Q: The target is a response regulator transcription factor from Prevotella.

Target sequence: MNKTIENSARILVVDDHPIVRKGIAALLCHTTAATIAEASCAAEAIDISRKQSVDIAVIDLELPDANGLQLITRLRCTMPKTRIVVYTMHEEPWIIDELQDANVDAIVLKGDDPYELQMAVESVKIGIGYYSSRFKKCADNAPGHLTEREKEVLQMMCDGMSSKLIAEKMCVSENTVEYHRKQILRRIGAKNNVQAVSIALKEGLLPMI

Starting binder: SPETRVYVFSYRPQTGEFRRFVRTIPDGAPLTLRDLGLPDGDYPLRLVFEDPDGNKTPVRVRARIEN

A: Every structure and outcome here is computed; none is measured.

Q: The starting binder has no reliable pose, so its F9 and R46, in the first and third strands, have no known contacts. Would F9M with R46N strengthen binding?

A: Yes, predicted binding gets much stronger, and this becomes the template. M9 lies against the target's helical M119, E122 and S123, while N46 touches M119 and hydrogen-bonds to S123. Less bulky side chains may let the sheet approach the helix, though neither change is isolated.

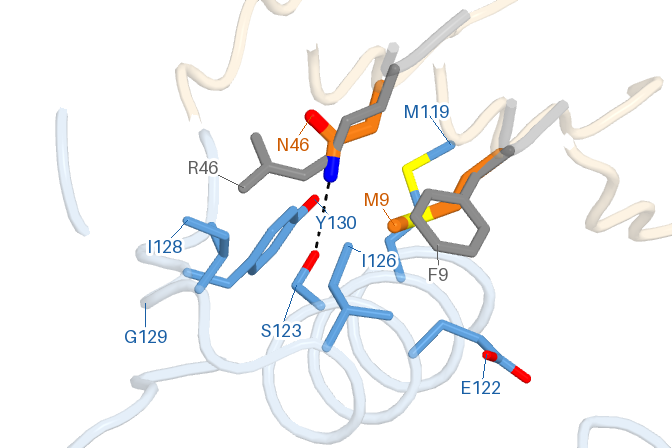
F9M and R46N near target M119, E122 and S123, with old side chains gray, new ones orange and target residues blue. Throughout, dashed lines are the polar contacts of just the one model drawn; the text goes by what most predictions agree on, which may be fewer bonds.

Q: Binder S10 grazes target M119, and P44, in the third strand, rests on target Y115. Can I make S10H and P44A without losing binding?

A: Yes, predicted binding holds about steady, and the template stays. H10 finds no lasting contact, and A44 still meets Y115, so a small nonpolar side chain seems sufficient there.

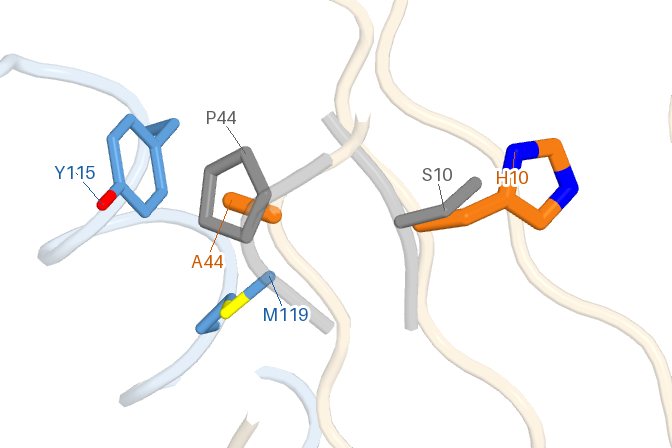
S10H and P44A beside target Y115 and M119.

Q: Binder M9 touches target M119, E122 and S123, and P44 touches Y115. True or false: M9I with P44I changes binding very little.

A: False; predicted binding deteriorates sharply, so both are dropped. The contacts persist and I9 adds target I126, but binder R20 nears the like-charged target K125, and binder K56 loses its hydrogen bond to target T4. Branched isoleucines may shift the fit.

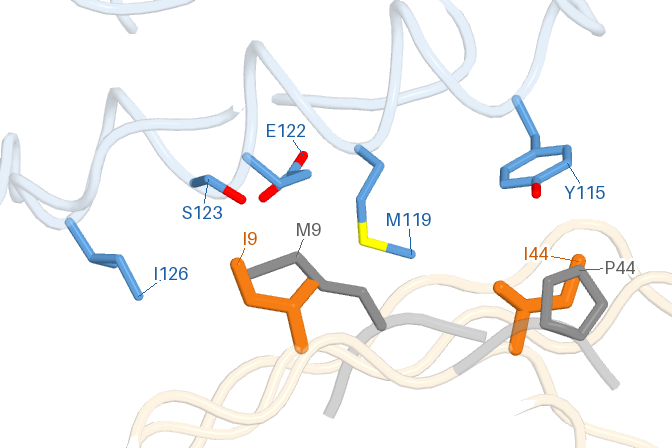
M9I and P44I beside target Y115, M119, E122, S123 and I126.

Q: In the binder's second strand, F18 contacts target T31, Q118, M119 and E122; in the third, V48 contacts I126. Say whether F18K with V48S raises binding.

A: It doesn't; predicted binding falls steeply, and no dependable pose remains. Trading two hydrophobic side chains for polar ones probably undermines the packing. The template stands.

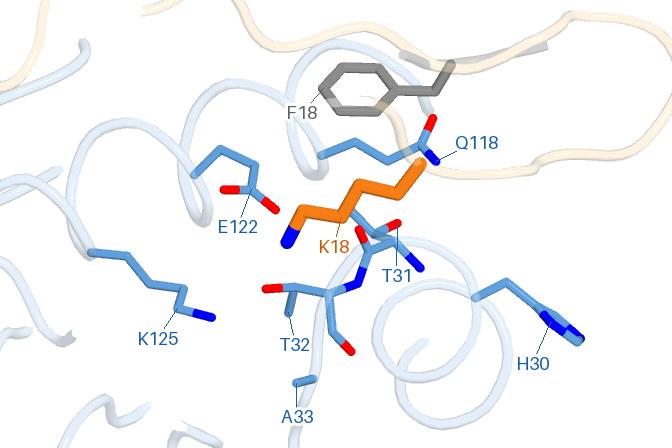
F18K, overlaid on the template's pose, near target T31, Q118 and E122.

Q: Binder M9 and F18 share target M119 and E122, and P58, in the fourth strand, touches the target's loop residue I128. Would M9Y, F18K and P58M strengthen binding?

A: No, it weakens greatly in the prediction, and none is kept. The pose again becomes uncertain. Both F18K variants share this result, which casts suspicion on lysine, though tyrosine may also crowd position 9.

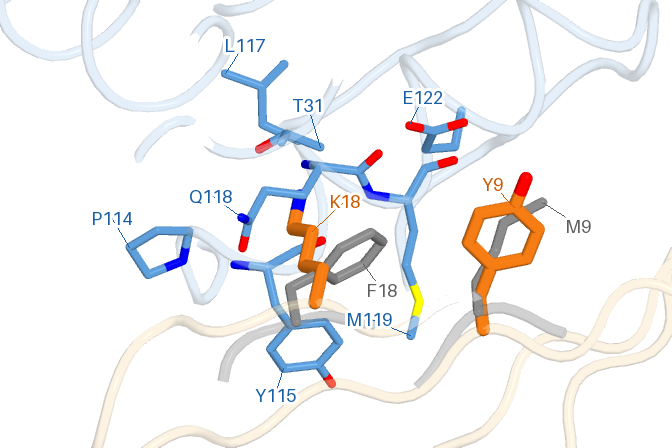
M9Y and F18K, overlaid on the template's pose, near target Q118, M119 and E122.

Q: Binder Y7, in the first strand, leans on target I126; R20, in the second, forms a salt bridge with E122. Can I make Y7Q and R20M without losing binding?

A: No, expect a large drop, so the template stays. The binder has no clear placement. Losing the ring against I126, or a polar partner for E122, could be responsible.

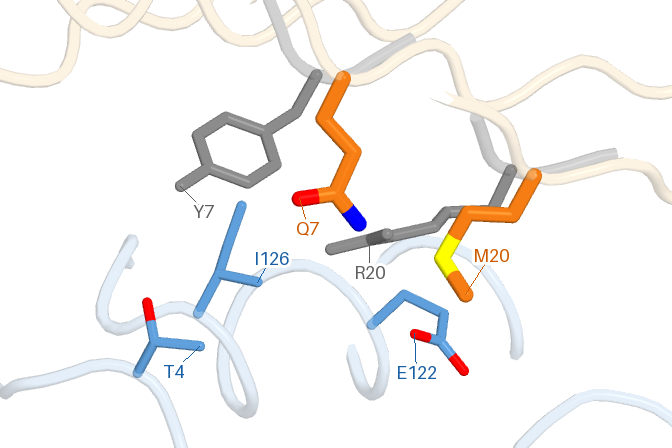
Y7Q and R20M near target T4, E122 and I126.

Q: Binder V48 touches target I126. R60, in the fourth strand, salt-bridges to target E116, hydrogen-bonds to Y130 and the Y131 backbone, and lies near the positive K136. True or false: V48A with R60Q matters little.

A: False; predicted binding deteriorates, and neither is kept. A48 touches I128 instead, and binder N46 moves from M119 to Y130. Q60 still meets Y130 and Y131 but loses the salt bridge and the Y130 hydrogen bond, plausibly outweighing any relief from K136.

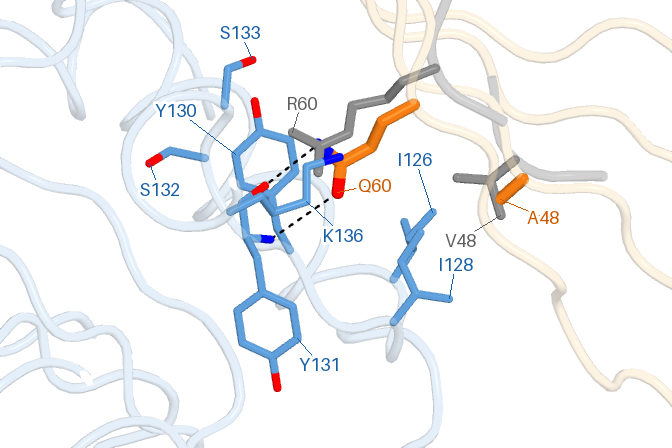
V48A and R60Q near target I126, I128, Y130, Y131 and K136.

Q: Binder N46 touches target M119 and hydrogen-bonds to S123, while P58 contacts I128. Say whether N46V with P58V raises binding.

A: It doesn't; it lowers predicted binding, leaving the template unchanged. The valines keep M119 and I128, but the S123 bond goes. Binder R60 gains a hydrogen bond to target S133 as K56 loses its bond to T4, suggesting a less favorable seating.

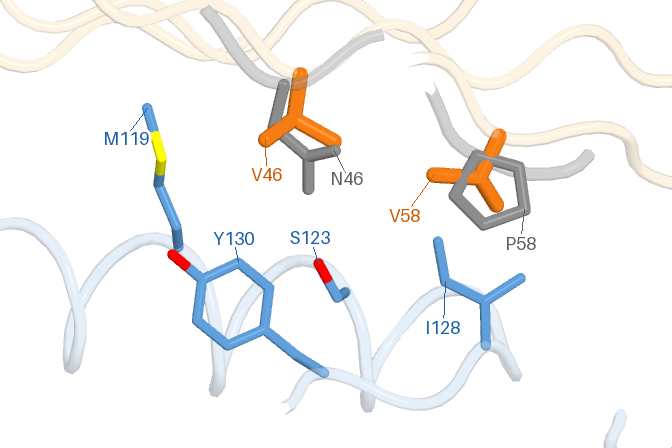
N46V and P58V beside target M119, S123 and I128.

Q: Binder E3, in the first strand, has no stable contact, and R20 pairs with target E122. Would E3L with R20S strengthen binding?

A: Yes, it is predicted to get stronger, and both enter the template. L3 stays off the target, while S20 touches and hydrogen-bonds to E122. The salt bridge is apparently dispensable. A short, neutral donor may suit a glutamate with K125 nearby, though E3L could contribute.

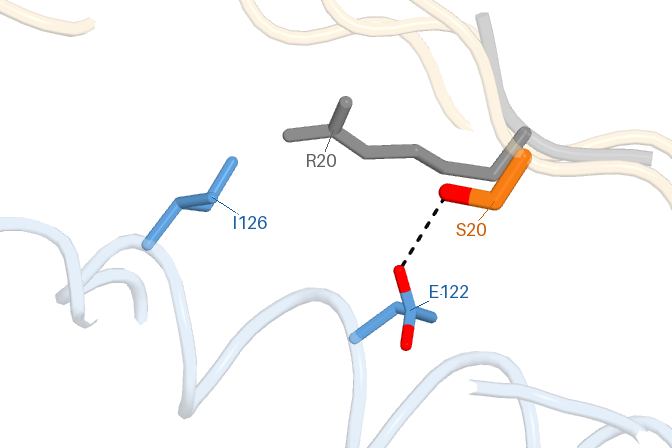
R20S beside target E122 and I126.

Q: Binder S10 skims target M119, and neighboring Y11 rests on Y115. K56, in the fourth strand, touches I128 and hydrogen-bonds to T4 and the I126 backbone. Can I make S10M, Y11W and K56F without losing binding?

A: No, predicted binding drops heavily, and all are discarded. M10 has no lasting contact, W11 keeps Y115, and binder R62 gains a hydrogen bond to it. F56 keeps I128, but binder V48 loses it. Phenylalanine cannot make lysine's hydrogen bonds, a likely cost.

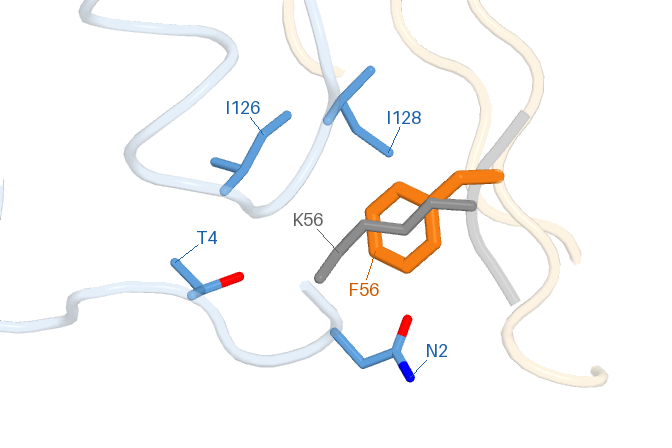
K56F near target T4, I126 and I128.

Q: Binder F18 spans target T31, Q118, M119 and E122, while L45, in the third strand, brushes M119. True or false: F18V with L45I changes little.

A: False; modelled binding deteriorates greatly, so the template stays. I45 has no steady contact, and V18 loses T31 and E122. Backbone hydrogen bonds to Q118 appear, but binder M9 and N46 lose S123, and S20 loses packing against E122. Valine seems too small to replace the ring.

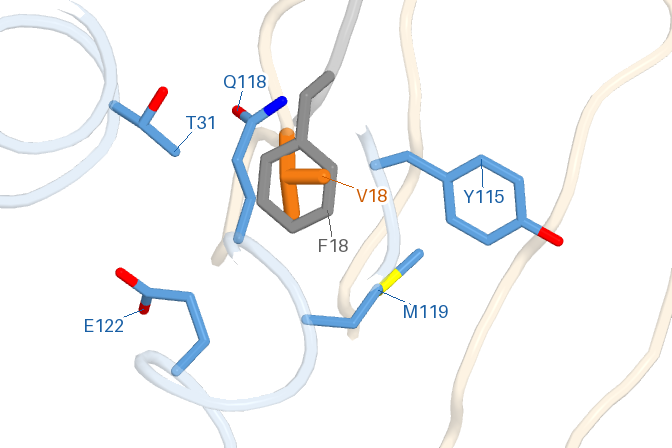
F18V near target T31, Q118, M119 and E122.

Q: The binder's loop residues D27, A29 and L33 make no lasting target contact. Say whether D27Y, A29S and L33A raise binding.

A: They do in the prediction, and all join the template. The new residues also stay clear of the target, so contacts don't explain the gain.

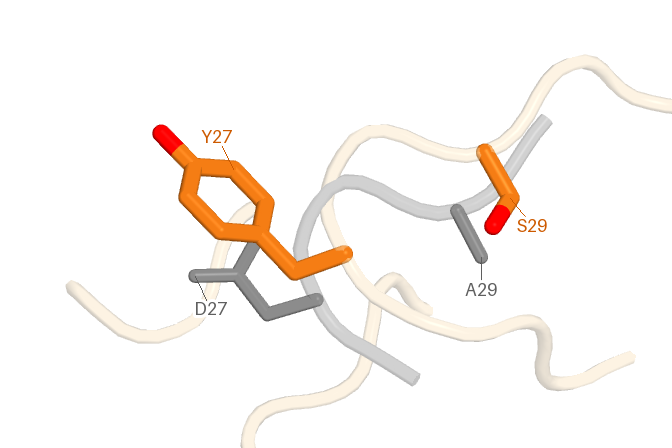
D27Y and A29S, with no target residue close enough to draw.

Q: Binder Y11 touches target Y115, and R60 engages E116, Y130 and Y131, near K136. Would Y11N with R60E strengthen binding?

A: No, predicted binding weakens greatly, and neither is adopted. N11 keeps Y115, but E60 merely grazes K136. Binder P44 loses Y115, and M9 and N46 lose S123, despite new polar contacts with the target's N-terminus. Glutamate probably repels E116, although the lost aromatic ring may also matter.

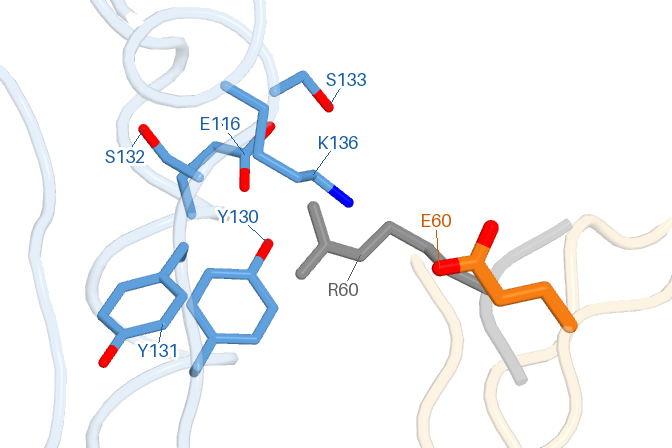
R60E near target E116, Y130, Y131 and K136.

Q: Binder P13, in a loop, and V59, in the fourth strand, lack steady contacts. Can I make P13E and V59E without losing binding?

A: Yes, binding is expected to improve, and this becomes the template. Neither glutamate engages the target, so the cause is unclear. Binder R60 regains its hydrogen bond to Y130, while N46 loses its bond to S123, which therefore seems nonessential.

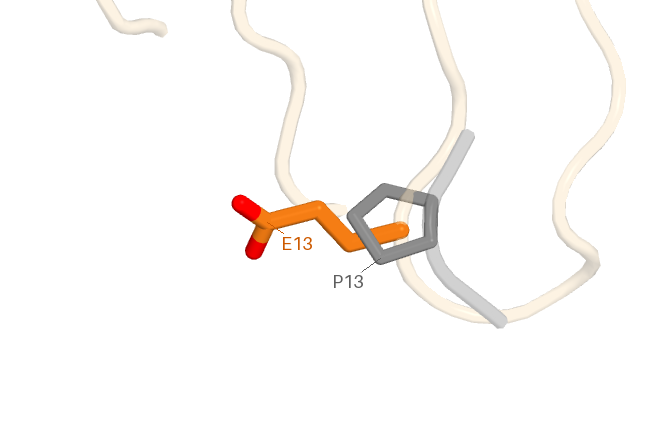
P13E, with no target residue close enough to draw.

Q: Binder Y7 leans on target I126, and K56 engages T4, I128 and the I126 backbone. True or false: Y7L with K56R changes little.

A: False; predicted binding deteriorates sharply, and the template stays. No trustworthy pose emerges. Leucine stays hydrophobic and arginine positive, so shape may matter at one or both positions.

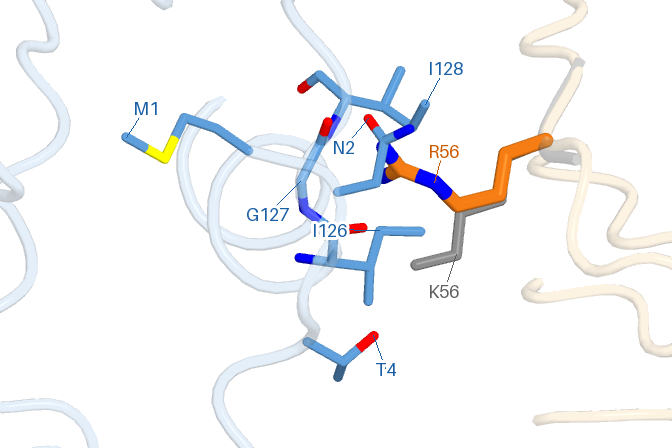
K56R, overlaid on the template's pose, near target T4, I126 and I128.

Q: Which design is best overall?

A: The last template, carrying E3L, F9M, P13E, R20S, D27Y, A29S, L33A, R46N and V59E. It has a confident interface and far better predicted binding than the start.

Final binder: SPLTRVYVMSYREQTGEFRSFVRTIPYGSPLTARDLGLPDGDYPLNLVFEDPDGNKTPERVRARIEN

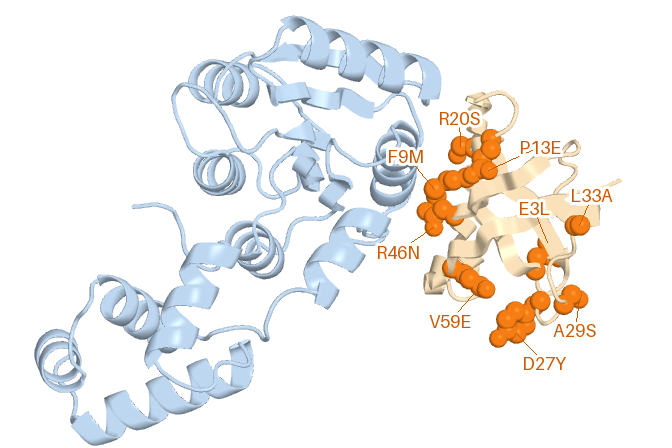
The final complex, target pale blue and binder pale orange, with changed side chains as orange spheres.

Q: What does this target want from a binder?

A: The predictions favor a sheet covering the target's Y115 to I126 helix and the following loop. Against the helix, they favor flexible methionine at binder position 9, aromatic rings at 7, 11 and 18, a small nonpolar residue at 44, and serine at 20 to hydrogen-bond with target E122.

Toward the loop, binder N46 bridges target M119 and Y130, while V48 and P58 supply compact nonpolar surface for I128. Binder K56 provides hydrogen bonds to T4 and the I126 backbone, and R60 pairs with E116 while engaging Y130 and Y131.

The predictions argue against branched or aromatic residues at 9, a charged or smaller residue at 18, replacing Y7 or K56, and removing the positive charge at 60. Because every variant combines changes, these single-position preferences remain inferences.